Student: How does a binder grip helices whose exposed alanines, valines and leucines are bordered by charged side chains? The target is a HEPN domain-containing protein from Spirosomataceae.

Target sequence: MEDQSENYKEEEIAYRVVRAAETLREAKALIAIEGWNGSANRLYYAAYYMVVALMIREGIKISSHDGAKHMLGLHFVETGRLDVRYSKIYGHLFNARQSGDYGTFIQYTPERILPLLEETEEFIAAIEQLLTN

Starting nanobody, numbered sequentially along its chain: QVQLQESGGGLVQAGGSLRLSCAASGSSLIFYDAGWYRQAPGKEREFVATIDLLGSTDYADSVKGRFTISRDNAKNTVYLQMNSLKPEDTAVYYCAVESVLGLPSRKDYTYWGQGTQVTVSS

A model of the two together, with the target as the first chain:
Amino acid sequence: MEDQSENYKEEEIAYRVVRAAETLREAKALIAIEGWNGSANRLYYAAYYMVVALMIREGIKISSHDGAKHMLGLHFVETGRLDVRYSKIYGHLFNARQSGDYGTFIQYTPERILPLLEETEEFIAAIEQLLTN
Amino acid sequence: QVQLQESGGGLVQAGGSLRLSCAASGSSLIFYDAGWYRQAPGKEREFVATIDLLGSTDYADSVKGRFTISRDNAKNTVYLQMNSLKPEDTAVYYCAVESVLGLPSRKDYTYWGQGTQVTVSS
């Protein structure tokens, strides 16, 4: 019975890692067809799923995208567990998601998206490292 | 750079059972699909079984119904339960894992253990 709680947690983490991997592949597919704004959205969600996996592992409850961003800062950046550079990357992605989701005037270009893809992959690697500890 | 250590191999009579373990270190298996492969002397390495991150499995026809792959992500370990062993199952068995994230910072997405010998006598 006690092992069921740990198995459920591990299953929820694994599911979020799968979602992150799938979403990153979607972002790259959108880039390949010059879907720049759509790719920015997918890059955010790939990072978001990794943050959710981390929060599940740590027992930190989040119920919104704003909450996820806040808790990442509070529990990981302010404590020194995650370099502030990654908080800045997540902020860029967070803003990109809002632009794509709400139809703002921001138009993404390859000059903006390709570096953002690189930053996203660095961010995901950093969260992977935290989940490995 | 995940490292894999297989254990549980040995000598067993035909019809017997063995359980192989593959302990991972240096990374968490929650980021990896896993599999077992085997190589008999003078032959090509061949696929035995795989298990993806969510627990979905696939098997070589030659082992279906006799072998079961499983994983325990909390213990960072992959298993191969081998029942109804036959002399033709004799081989070095290798554990392998493949990263599901596919990040460019990783030069090699597939990592292999050193292998464990399984010998099935008639």

Tutor: It has to cover the greasy surface while accommodating the charges. Every structure and binding change here is computed, not measured. Initially, the binder's F31 in CDR1 lies against target V17, E128 and L131, while L53 and L54 in CDR2 cover A14 and V18. In CDR3, L101 meets target A21, M50 and I124, L103 meets E121, I124 and A125, and R106 forms a salt bridge with E128.

Student: Quick check on the binder replacements S28A and P104K: predicted gain, loss or wash?

Tutor: Gain, and this candidate becomes the running best. P104 rested against target E121, whereas K104 hydrogen-bonds to it through the backbone, perhaps because proline lacks the amide hydrogen. In CDR1, A28 grazes target T132 and leaves L131. Neither replacement can take sole credit.

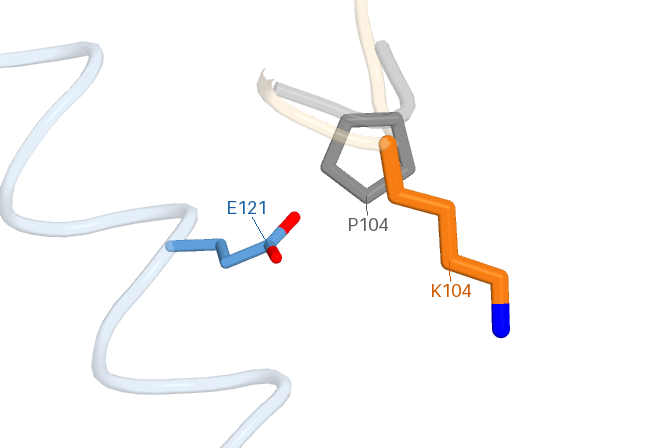
P104K beside target E121, with the old side chain gray, the new one orange and target residues blue. Each close-up shows one of several predicted models, with close polar atoms joined by dashes; a bond that most other predictions lack is treated as absent in the text.

Student: Can I30V with K104A be regarded as beneficial in the model?

Tutor: No, it is detrimental. I30 only brushed target E10, I13 and V17, while V30 settles against I13 and A14. A104 keeps the backbone bond to E121, and binder G102 gains one to target K28. These contacts don't explain the decline.

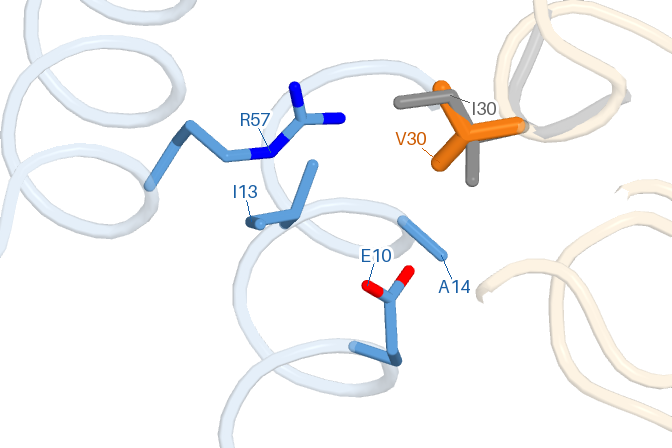
I30V with target E10, I13, A14 and R57.

Student: True or false: A28S with F31L is predicted to make a weaker binder.

Tutor: True. S28 gains a backbone hydrogen bond with target T132, and L31 keeps phenylalanine's partners while adding T132. Target V17 trades binder L53 for L101. Added contacts evidently don't guarantee improvement, and the cause is unclear.

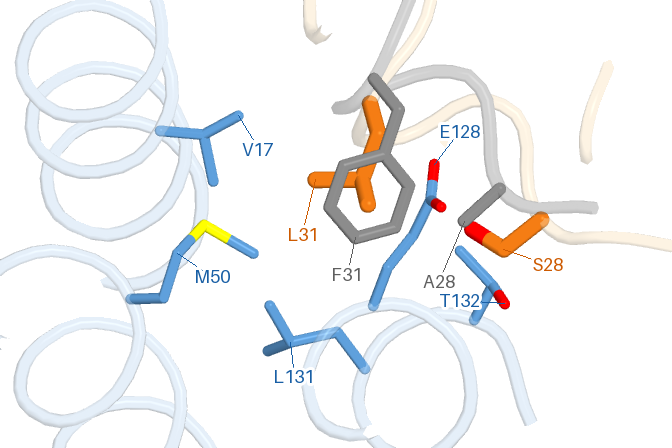
F31L and A28S with target V17, E128, L131 and T132.

Student: Is L101I expected to keep, gain or lose binding?

Tutor: Likely to keep it, so the running best stands. Isoleucine still covers target A21, M50 and I124, exchanging E128 for V17, and the G102 bond to K28 appears. This hydrophobic patch seems to accept either isomer.

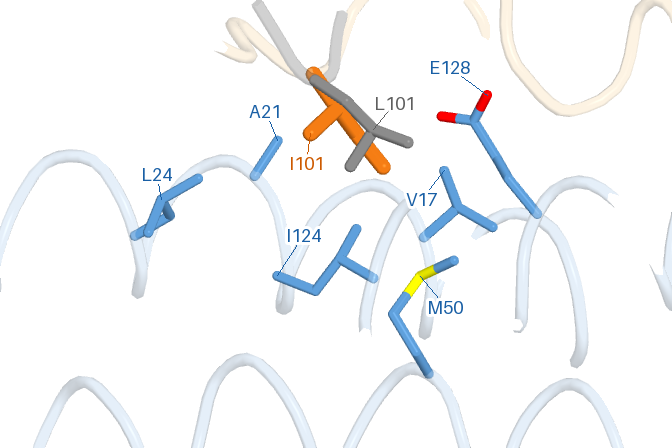
L101I with target V17, A21, M50, I124 and E128.

Student: True or false: K104A alone would cost some predicted binding.

Tutor: False; binding is retained, though the replacement isn't adopted. Alanine preserves the backbone bond to target E121, and G102 again reaches K28. That points to I30V as the liability in the earlier pair, at least in this background.

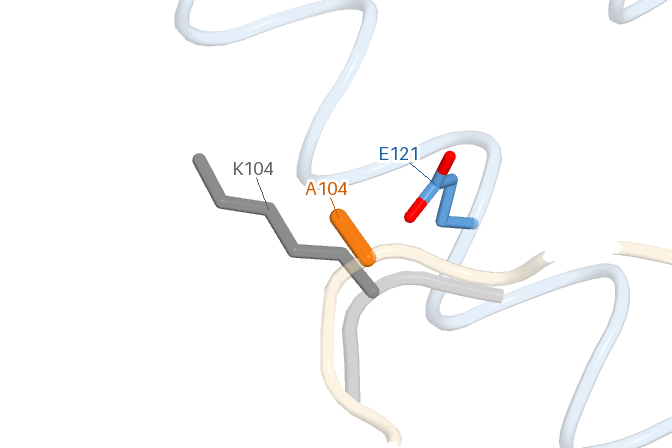
K104A beside target E121.

Student: Does L53Y with L101A retain, exceed or fall short of the running best's predicted binding?

Tutor: It falls far short, with no reliable placement on the target. L53 covered target A14, V17 and V18, and L101 covered A21, M50 and I124. Tyrosine may crowd the first patch, or alanine may leave the second bare.

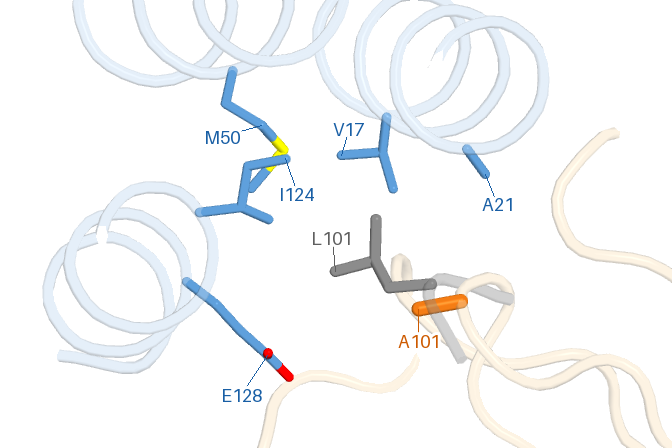
L101A overlaid on the earlier pose, with target V17, A21, M50 and I124.

Student: L103V plus R106I: computed gain, loss or wash?

Tutor: A large loss. V103 still meets target E121, I124 and A125, but I106 has no lasting contact where arginine paired with E128. The K104 bond to E121 also disappears. Losing these polar links plausibly hurts, though the shorter valine may contribute.

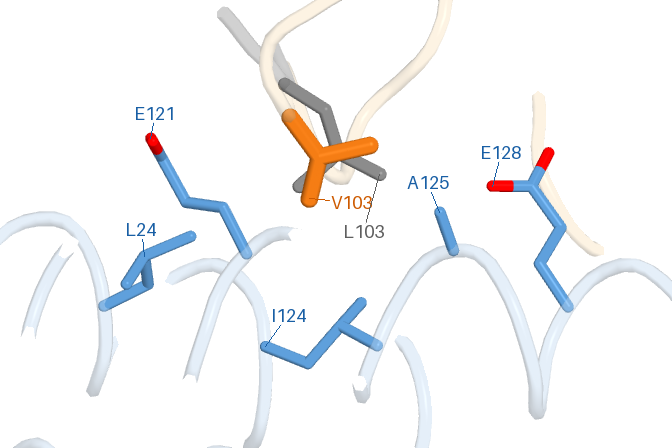
L103V with target E121, I124, A125 and E128.

Student: Does the model regard L101Q with L103A as beneficial?

Tutor: No, it is strongly detrimental, and the binder's position becomes uncertain. Both leucines lay against target I124 and its neighbors. Making one polar and shortening the other probably strips CDR3 of its hydrophobic grip.

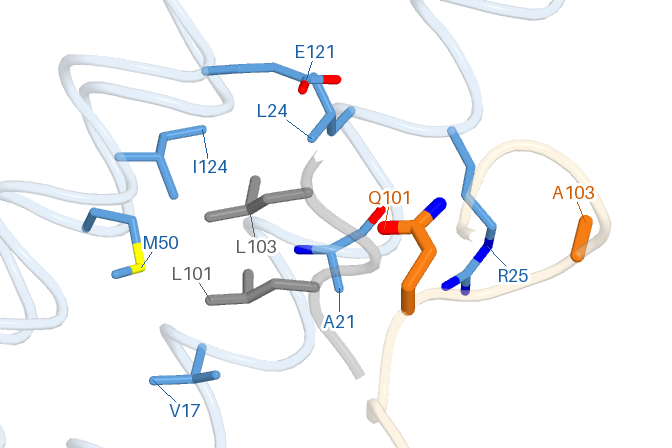
L101Q and L103A overlaid on the earlier pose, with target A21, M50, E121 and I124.

Student: True or false: L54H weakens predicted binding.

Tutor: True. Leucine sat on target A14 and V18; histidine keeps V18 but trades A14 for Y15. A more polar ring probably suits those small nonpolar side chains less well.

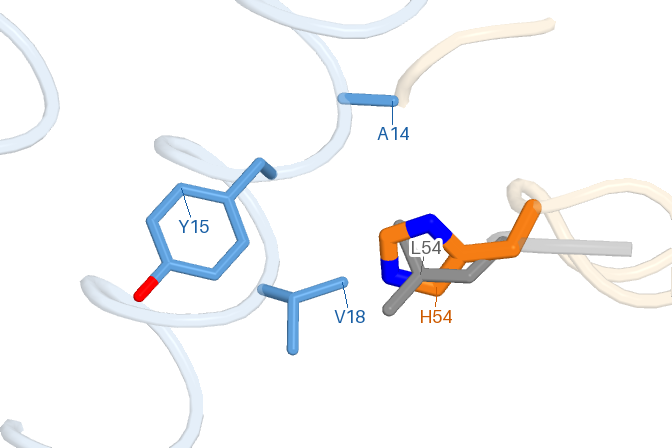
L54H with target A14, Y15 and V18.

Student: Should I expect I30V, F31L, L101I and R106H together to keep, gain or lose binding?

Tutor: Likely to gain, and all are carried forward. V30 settles on target I13 and A14, L31 keeps V17 and E128 but leaves L131, and I101 adds V17. H106 hydrogen-bonds to E128 in place of the salt bridge. Binder N73 and A74 now reach target E10, and G102 bonds to K28. I30V and F31L each appeared in weaker candidates, so context seems to matter.

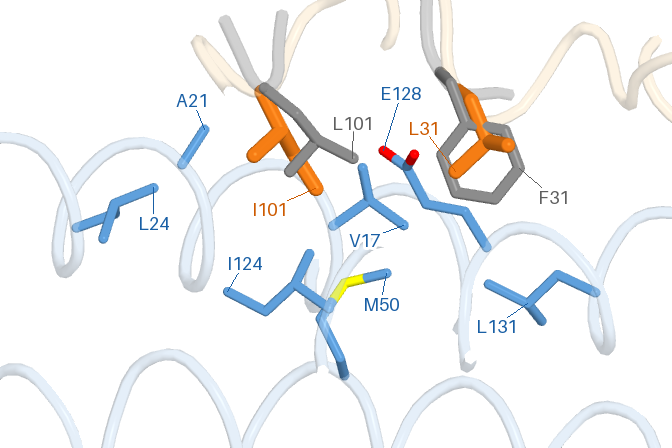
L101I and F31L with target V17, A21, M50, I124, E128 and L131.

Student: True or false: K104A would cost this running best some predicted binding.

Tutor: True, a great deal, leaving no dependable pose. The lysine's contact with target E121 ran through the backbone, which alanine preserved before, so that doesn't explain it. Its positive charge near target E118 and E121 may matter more in this background.

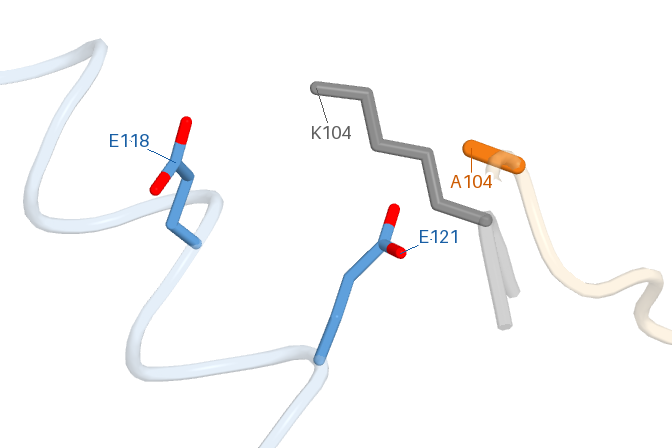
K104A overlaid on the earlier pose, with target E118 and E121.

Student: Does H106Q retain, exceed or fall short of the running best's computed binding?

Tutor: It falls short. Histidine hydrogen-bonded to target E128, which glutamine merely skims. The contacts from binder A74 to E10 and G102 to K28 also vanish. Polarity alone seems insufficient; the donor probably needs the right geometry.

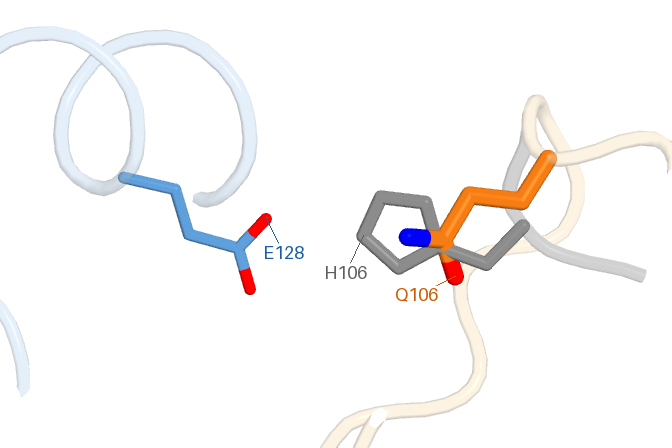
H106Q beside target E128.

Student: What about L53A: predicted gain, loss or wash?

Tutor: Gain, giving a new running best. Leucine lay against target A14, V17 and V18, while alanine only brushes A14 and V18. Binder V100 now rests on V18, although A74 leaves E10. The smaller side chain may make room for CDR3.

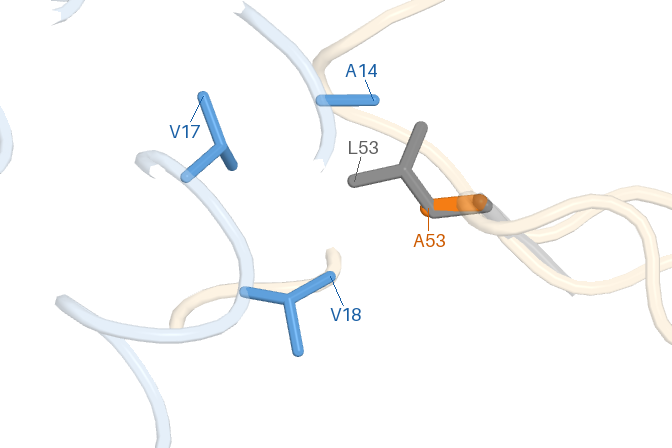
L53A with target A14, V17 and V18.

Student: Can L54F with L103I be considered beneficial in the predictions?

Tutor: No, it is highly detrimental, and no convincing complex emerges. L54 covered target A14 and V18, and L103 covered E121, I124 and A125. Both replacements stay hydrophobic, so shape is the likely problem, at either position or both.

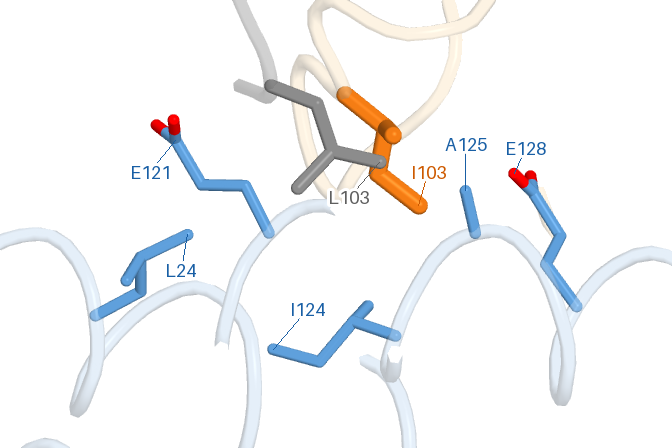
L103I with target E121, I124, A125 and E128.

Student: True or false: V30Q with K107S gives a weaker binder in the model.

Tutor: True, much weaker, with no settled pose. V30 nestled against target I13 and A14, which may suit a polar amide poorly. K107 in CDR3 had no persistent contact, but removing its charge near an acidic surface could also matter.

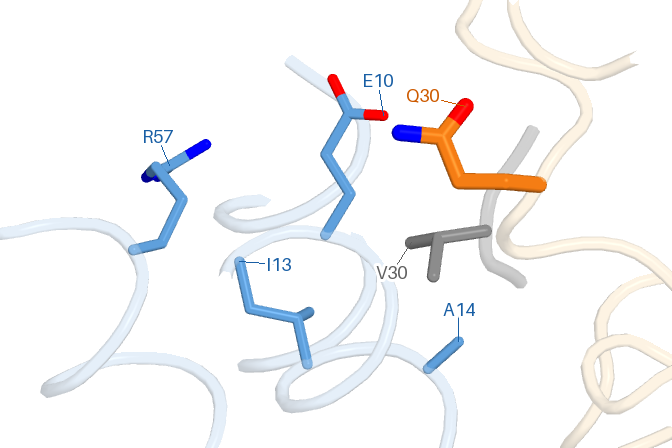
V30Q with target E10, I13, A14 and R57.

Student: Are V30I, A53V, L54E and K107Y together expected to keep, gain or lose binding?

Tutor: Likely to lose a lot. I30 and V53 keep their predecessors' contacts, and Y107 stays off the target. E54 loses target A14 and puts a carboxylate against V18, which binder V100 leaves. Charge on that greasy patch is a plausible culprit, but it isn't isolated.

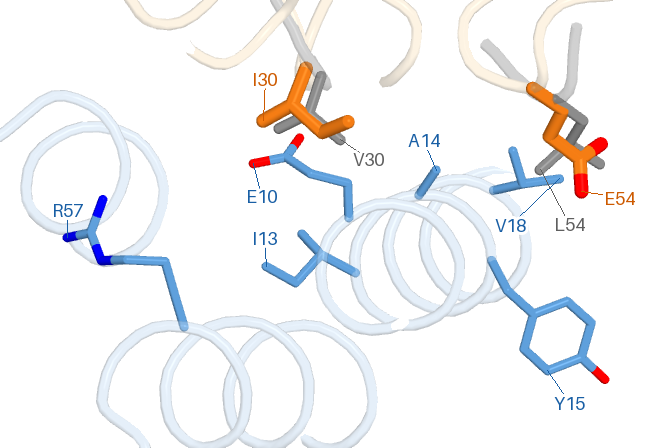
V30I and L54E with target I13, A14, Y15 and V18.

Student: True or false: S99R with G102K would cost some predicted binding.

Tutor: False; it gains, and both are kept. In CDR3, S99 had no lasting contact, while R99 grazes target E128. K102 only skims K28, giving up glycine's backbone bond. Such light contacts explain little, though added positive charge may complement the nearby glutamates.

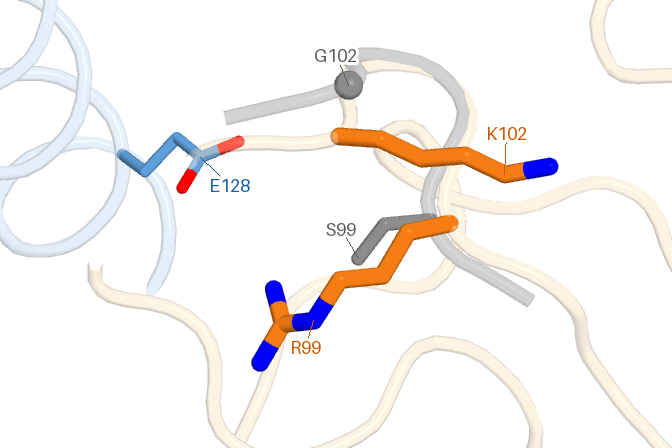
G102K and S99R with target E128.

Student: Which design is best overall?

Tutor: That candidate, predicted to bind far better than the start, with a confidently modelled interface. It carries S28A, I30V, F31L, L53A, S99R, L101I, G102K, P104K and R106H.

Final sequence: QVQLQESGGGLVQAGGSLRLSCAASGSALVLYDAGWYRQAPGKEREFVATIDALGSTDYADSVKGRFTISRDNAKNTVYLQMNSLKPEDTAVYYCAVERVIKLKSHKDYTYWGQGTQVTVSS

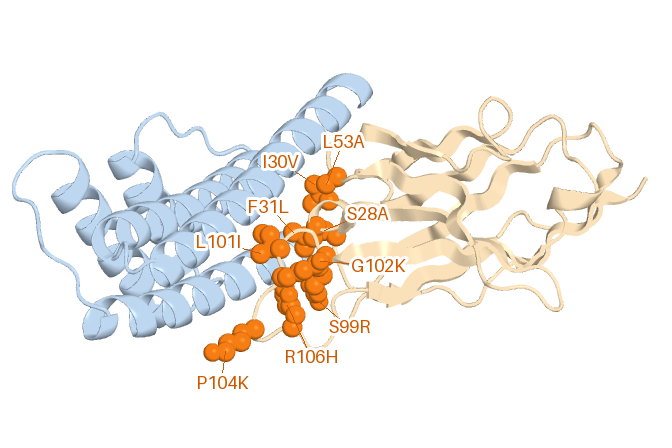
The final complex, with the target pale blue, the binder pale orange and side chains that differ from the start as orange spheres.

Student: So what does this target want from a binder?

Tutor: The predictions favor aliphatic side chains over its hydrophobic center. Binder V30 covers target I13 and A14, L31 covers V17, L54 covers A14, Y15 and V18, and V100 covers V17 and V18. Isoleucine or leucine suits position 101, against A21, M50 and I124. Leucine is the safest choice at 103, against I124 and A125, and small alanine is favored at 53.

At the acidic edge, they favor K104, which in the final design forms a salt bridge with target E118 alongside its backbone bond to E121, and a well-placed donor at 106, such as histidine, for E128.

They disfavor histidine at 54, glutamine at 106 and, in the later background, alanine at 104. Polar replacements at 30 and 101, shortening 101 or 103, and aromatic bulk at 53 or 54 also look risky, although that evidence comes from combined replacements.